# Side-chain swaps in a nanobody modelled against a Modestobacter protein

The target is a putative pterin-4-alpha-carbinolamine dehydratase from Modestobacter.

Target sequence: MARRILLNPDELSDALEELPEWAGDVHGIHRRVKGIDFRSAARCVTALADVAEELDHHPDVEISYGNLTVHLITHSVDGVTELDVEFARRADVHLDDAGETA

Starting nanobody, numbered sequentially: QVQLVESGGGLVQAGDSLRLSCAASGRTFDHAAMGWFRQALGKEREFVAVISWRGRRTYYTDSVKGRFTISRDNAKNTVYLQMNSLKPEDTAVYYCARLQPGVALSEREDEDFYYWGQGTQVTVSS

Backbone model:
Amino acid sequence: MARRILLNPDELSDALEELPEWAGDVHGIHRRVKGIDFRSAARCVTALADVAEELDHHPDVEISYGNLTVHLITHSVDGVTELDVEFARRADVHLDDAGETA
Amino acid sequence: QVQLVESGGGLVQAGDSLRLSCAASGRTFDHAAMGWFRQALGKEREFVAVISWRGRRTYYTDSVKGRFTISRDNAKNTVYLQMNSLKPEDTAVYYCARLQPGVALSEREDEDFYYWGQGTQVTVSS
């Protein structure tokens, strides 16, 4: 079960081994989908909303200039947590699908 | 800052094997993906291989797949390139480099690598 426990740099590096599309450090991780039209990005964000409700955890999302960027940090503890990593894992299903149509 | 020293190059014959090493001096490889590049005389430097921090993910340029193996020993702060079935076309100076933090491994470009070493010459005669 994912929890709001801060990851140290070693733990985050271990998690990112399984998340090759994500980058960052203990202060935040992100994934960018390039070459995506606005409507497709909006549909992807709607799917991410389902993940956010399931986890009670919400990303910061940017749609700009043919890019959809998802940023993850647990603001309440000012760092990347296990919950951020779990969100990223679930989000990849939707982000991979959106990237295929880009 | 990380300083990288390549070693293990030399003159060998086609079909031979050679193992290159890349050792950090100063700061460690901590949490870094590491890559090997090569530059033949008169050509641009080209990507050869990259390995993730824990070594569970590796990527190779097509011309070396099945012949070269990248690996790492984090306890020794060392990255290796095992080169089998060497061809004259593999003749180059080989460099290791660290992938810039903040770049996703799957999104890497050659320009995202830094802290280049001095290189080690590999010459493969026919």

All structures and effects described here come from comparing computed complexes, and none is measured.

## 1. R54I and R56V

Swapping in R54I and R56V probably impairs binding. Both replace positively charged CDR2 arginines with branched hydrophobic residues. Neither the starting nanobody nor the mutant has a reliable pose, so contacts cannot explain the loss.

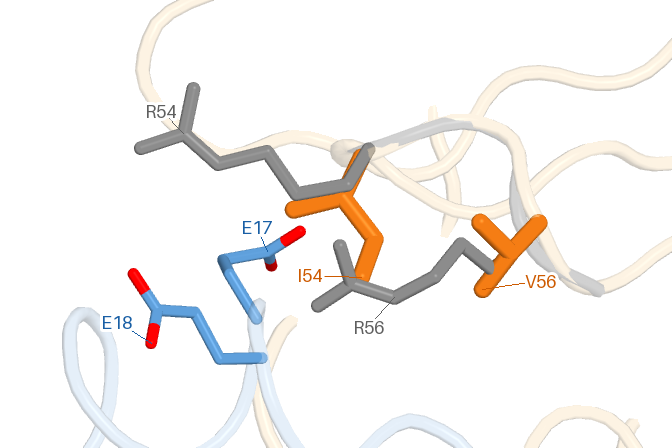
R54I and R56V near target E17 and E18, with the old binder overlaid on the new pose (old side chains gray, new orange, target residues blue). Only one of the repeated predictions is pictured each time, with dashes for its possible hydrogen bonds; the discussion ignores those that don't recur across predictions.

## 2. A104R

If A104R is tested, it should come out behind the parent sequence. A small CDR3 side chain becomes long and cationic, but the binding mode stays uncertain and the cause is unclear.

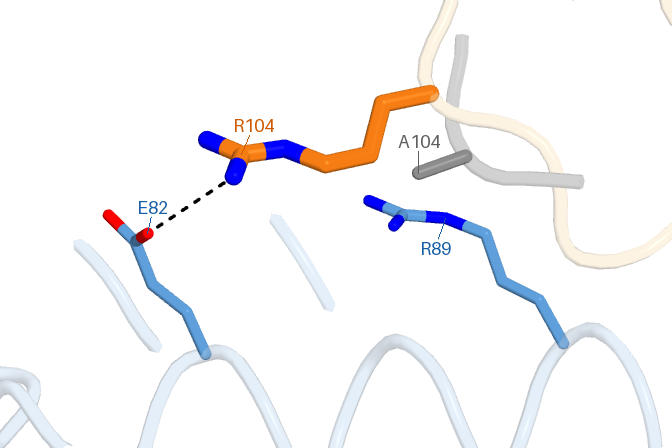
A104R near target E82 and R89, with the old binder overlaid on the new pose.

## 3. L99K

Our calculations indicate that L99K favors complex formation. A defined pose now emerges, with the CDR loops against target P9, D10, D14, E17, P20 and E21. K99 in CDR3 makes no stable target contact itself, so its effect may be indirect, perhaps through loop shape. L99K joins the parent sequence.

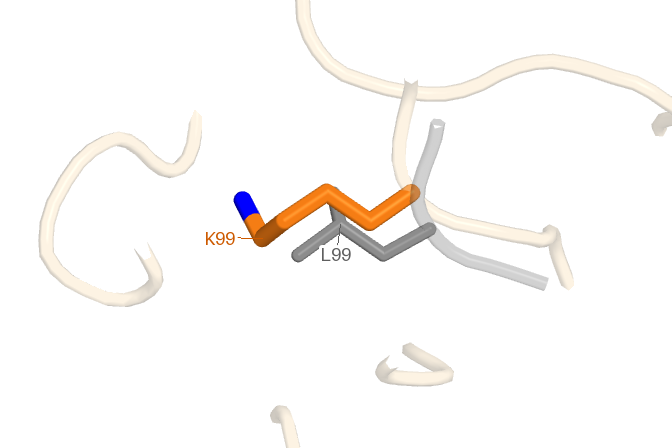
L99K, with no target residue close enough to be drawn.

## 4. L105R and S106R

In the L105R/S106R mutant, predicted binding is greatly diminished. In the parent sequence, both CDR3 residues hydrogen-bond backbone to backbone with target P20, while L105 rests against that proline and S106 hydrogen-bonds to target E21. Two long, charged side chains may not fit this close approach, and the pose becomes unreliable.

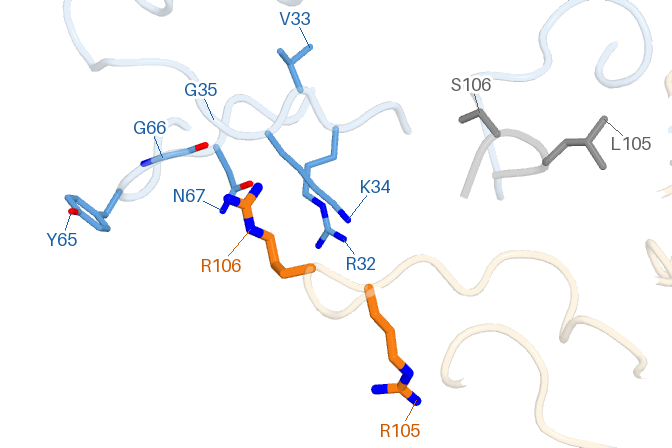
L105R and S106R overlaid on the earlier pose, with target R32 to G35 and Y65 to N67.

## 5. H31T

Compared with the parent sequence, the H31T binder shows a loss of predicted affinity. H31 in CDR1 lies against target P9 and hydrogen-bonds to target D10. Threonine is polar too but may be too short to do both, and the mutant has no well-defined pose.

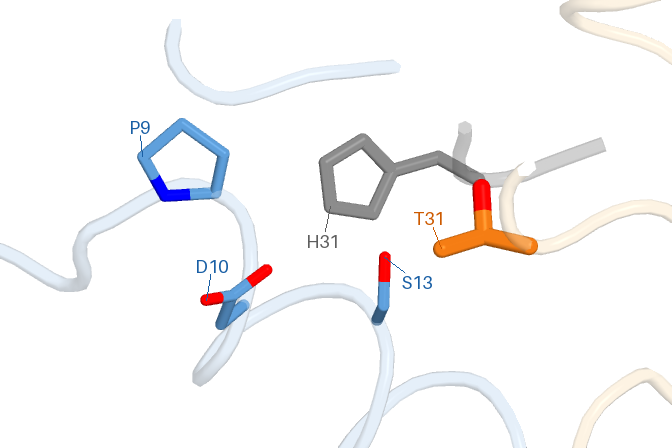
H31T beside target P9, D10 and S13.

## 6. S106G

S106G is expected to render the binder far less potent at binding the target. Glycine removes the hydroxyl available to target E21 and probably loosens the backbone that pairs with target P20. This swap alone leaves the pose unresolved.

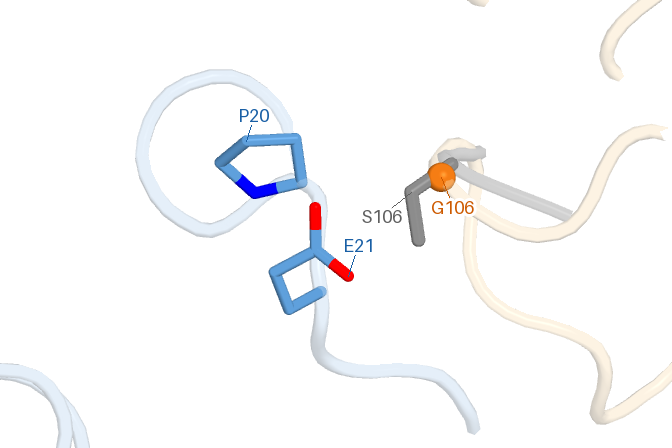
S106G beside target P20 and E21.

## 7. S52K and S106V

The S52K/S106V pair probably impairs binding severely. S52 in CDR2 hydrogen-bonds to target E17, as binder S106 does to target E21. Lysine complements the charge of E17 but may be too long, and valine has no hydroxyl. Either swap could explain why no convincing pose remains.

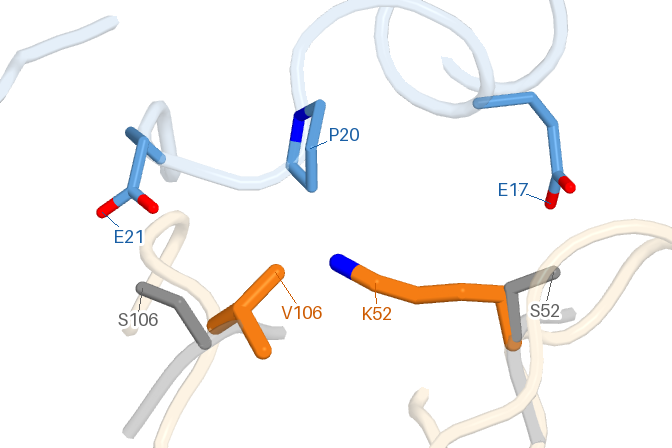
S52K and S106V overlaid on the earlier pose, with target E17, P20 and E21.

## 8. R56K and L105R

If tested, R56K with L105R should fall far behind the parent sequence. R56 forms a salt bridge with target D14 and meets target E17 through packing and a backbone hydrogen bond. Lysine keeps the charge but lacks the broad guanidinium group, while L105R replaces the leucine against target P20. The pose becomes uncertain, and the two effects cannot be separated.

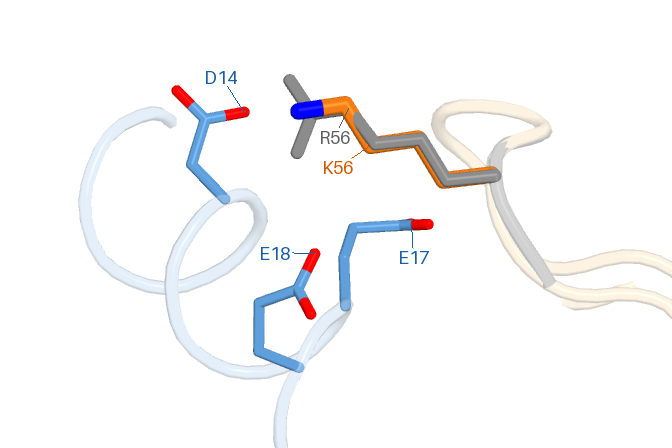
R56K overlaid on the earlier pose, with target D14, E17 and E18.

## 9. R56K and V103L

Our calculations indicate that R56K with V103L strongly disfavors complex formation. V103 in CDR3 only grazes target A23, and the mutant cannot be placed with confidence. The recurrence of R56K suggests that charge alone is insufficient at 56, although the larger leucine could also be responsible.

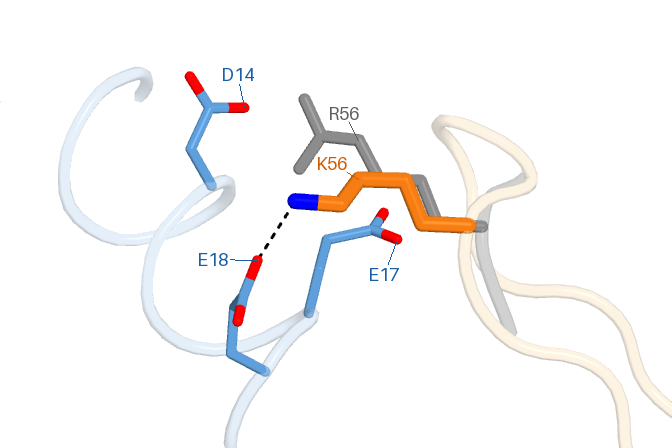
R56K beside target D14, E17 and E18.

## 10. S106D

In the S106D mutant, modelled binding is sharply diminished and no dependable pose survives. Aspartate replaces a hydrogen-bond donor with a negative charge, which likely repels target E21.

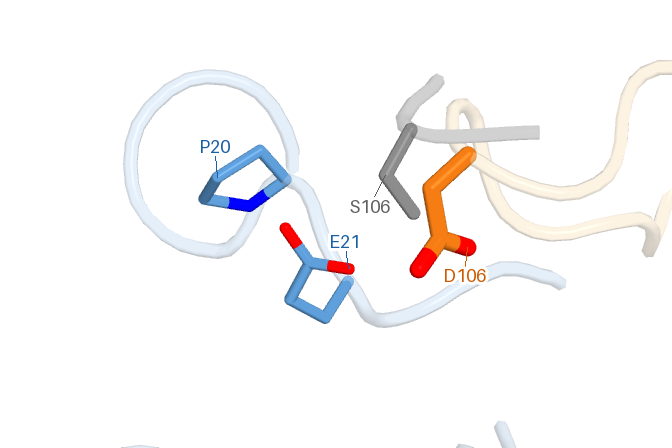
S106D beside target P20 and E21.

## 11. H31R and S106T

Relative to the parent sequence, the binder carrying H31R and S106T shows a gain in predicted affinity. R31 still lies against target P9 and turns the hydrogen bond with target D10 into a salt bridge. T106 gives up the backbone bond to target P20, but keeps the hydrogen bond to target E21 and packs against both, plausibly helped by its extra methyl group. Binder R54 also gains a hydrogen bond to the target D10 backbone. Either swap may drive the gain, and both enter the parent sequence.

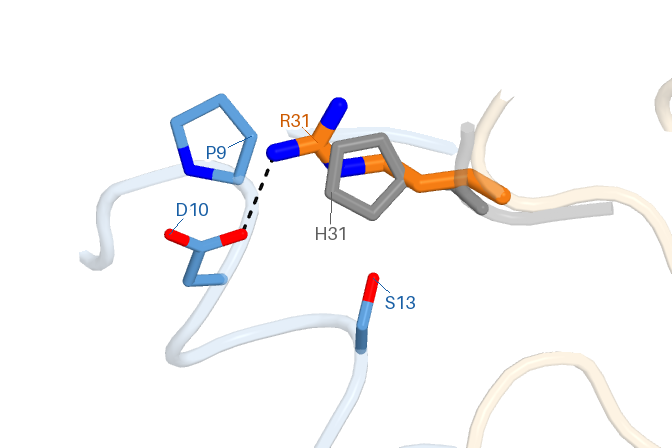
H31R beside target P9, D10 and S13.

## 12. R57D and A104I

R57D with A104I is predicted to make the binder much less potent. R57 in CDR2 hydrogen-bonds to the backbone of target E17 and forms a salt bridge with target E18, which aspartate would likely repel. Isoleucine may also crowd target E21, where A104 packs. The mutant lacks a credible pose.

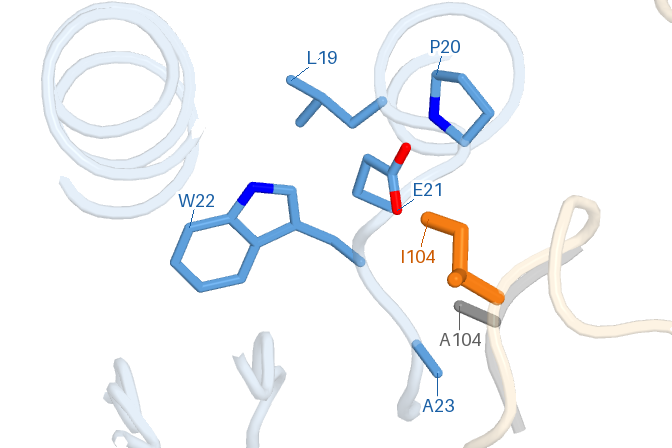
A104I overlaid on the earlier pose, with target L19 to A23.

## 13. R54K and Y114D

Together, R54K and Y114D probably improve binding. Like arginine, K54 forms a salt bridge with target D14, packs against target E17 and shares a backbone hydrogen bond with it. It also trades the bond to the target D10 backbone for a salt bridge with that residue, and packs against target S13. Position 114 in CDR3 has no lasting target contact before or after. The contacts point to K54, though no mutant isolates it, and both swaps pass into the parent sequence.

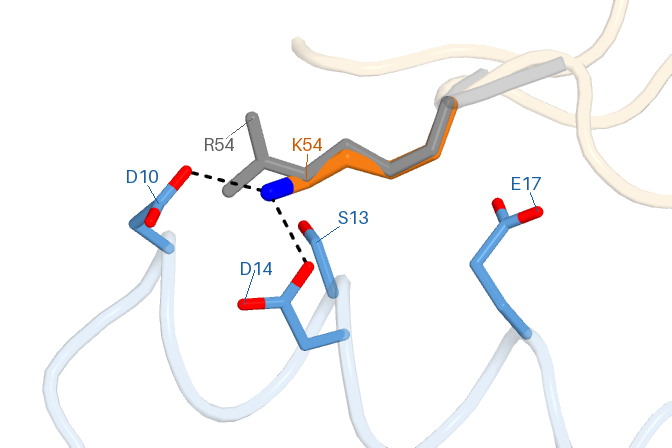
R54K among target D10, S13, D14 and E17.

## 14. K54T and G102D

If tested, K54T with G102D should trail the parent sequence by a wide margin. T54 still packs and hydrogen-bonds with target E17, but the salt bridges to target D10 and D14 vanish. Binder R56 also loses its backbone bond with target E17 and a salt bridge to target E18, although binder R57 now packs against E17. In CDR3, D102 keeps glycine's backbone hydrogen bond with target H30, so the missing charge at 54 seems the likelier cause.

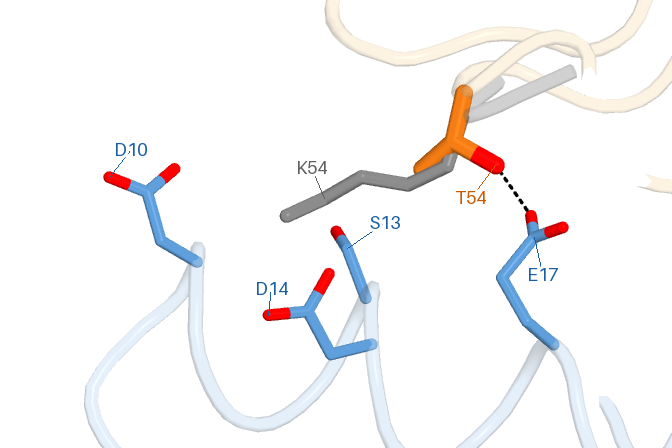
K54T among target D10, S13, D14 and E17.

## 15. T106L

Our calculations indicate that T106L disfavors complex formation. Leucine still packs against target P20 and E21 and restores the backbone bond with P20, while binder A104 gains contact with target W22. The hydrogen bond to E21 is lost, however, suggesting that the hydroxyl is worth more than these additions.

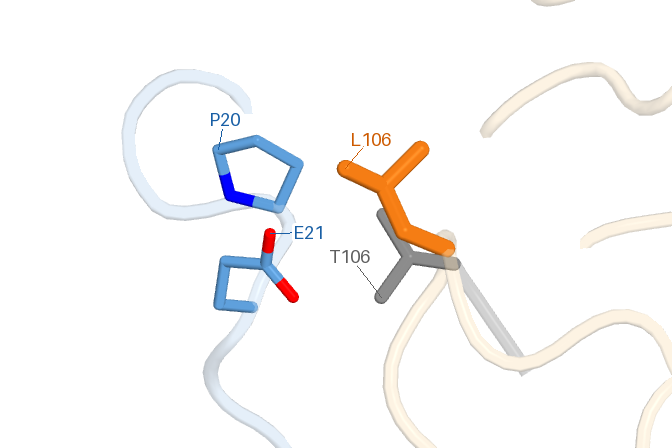
T106L beside target P20 and E21.

## 16. R57Y and Y59F

In the R57Y/Y59F mutant, computed binding is greatly diminished. Y57 leans on target P20 in place of arginine's bonds to target E17 and E18, and F59 loses tyrosine's faint contact with P20. Nearby, binder K54 lets go of target D10 and S13. New contacts, including a salt bridge from binder R31 to target D14, apparently do not compensate. Losing the charge at 57 is a plausible cause.

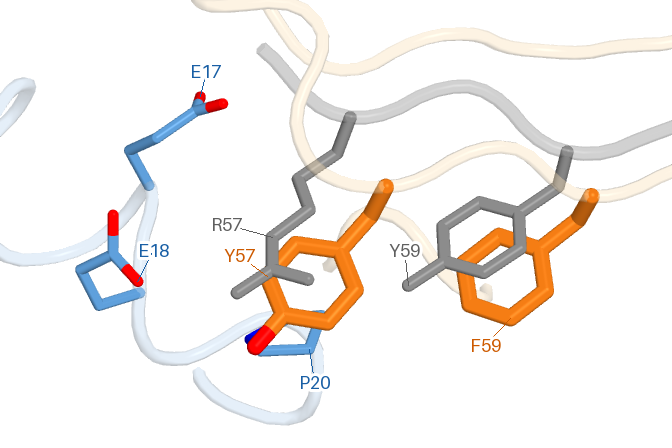
R57Y and Y59F near target E17, E18 and P20.

## 17. G102R and A104L

Compared with the parent sequence, the binder carrying G102R and A104L shows a large loss of predicted affinity. G102 has a backbone hydrogen bond with target H30, and A104 sits against target E21. Enlarging both may prevent this close approach of CDR3, and the pose is no longer well determined.

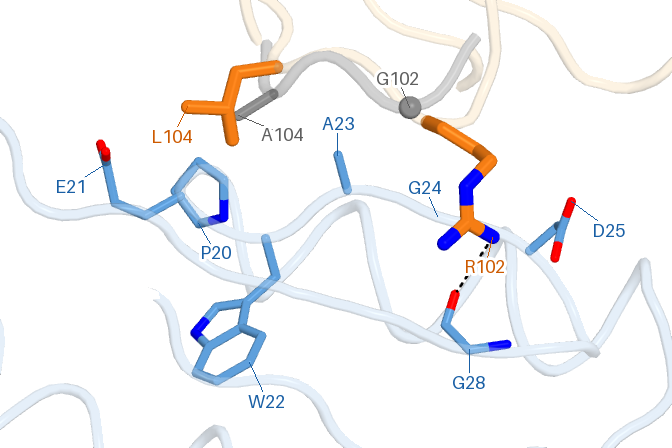
G102R and A104L near target P20 to D25 and G28.

## The final design and what the target favors

The best design is mutant 13, carrying H31R, R54K, L99K, S106T and Y114D. It is predicted to bind far better than the starting nanobody, with moderate confidence in the interface.

Final sequence: QVQLVESGGGLVQAGDSLRLSCAASGRTFDRAAMGWFRQALGKEREFVAVISWKGRRTYYTDSVKGRFTISRDNAKNTVYLQMNSLKPEDTAVYYCARKQPGVALTEREDEDFDYWGQGTQVTVSS

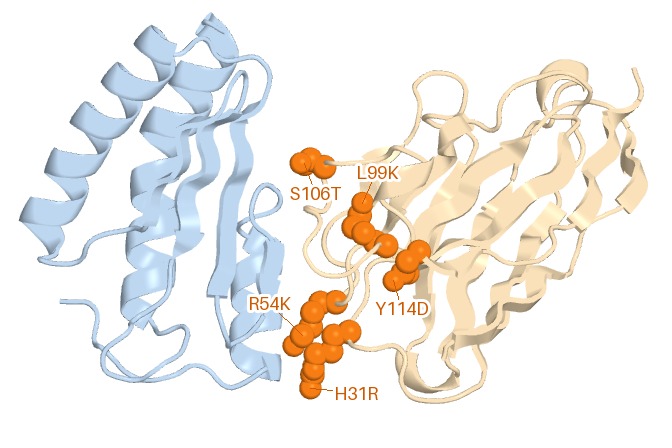
The whole final complex, with the target pale blue, the binder pale orange and side chains that differ from the start as orange spheres.

The predictions favor a positively charged CDR2 facing the target's acidic helix. Binder K54 pairs with target D10 and D14, R56 with D14 and E18, and R57 with E18, while the small, polar S52 hydrogen-bonds to E17. In CDR1, the larger H or R is preferred to threonine at 31, against target P9. The R31 salt bridge to target D10 is absent from the final model.

In CDR3, the models favor small residues at 102 and 104, near target H30 and E21, and leucine at 105 against target P20. The clearest preference is for serine or threonine at 106, offering a hydroxyl to target E21. Binder E107 adds a salt bridge to target K34, and lysine at 99 helps without a steady contact.

The predictions argue against losing the hydroxyl at 106 or putting an acid there. Less certainly, because these swaps come in pairs, they also disfavor removing positive charge at 54 or 57, replacing R56 even with lysine, and enlarging the residues at 52 and 102 to 105.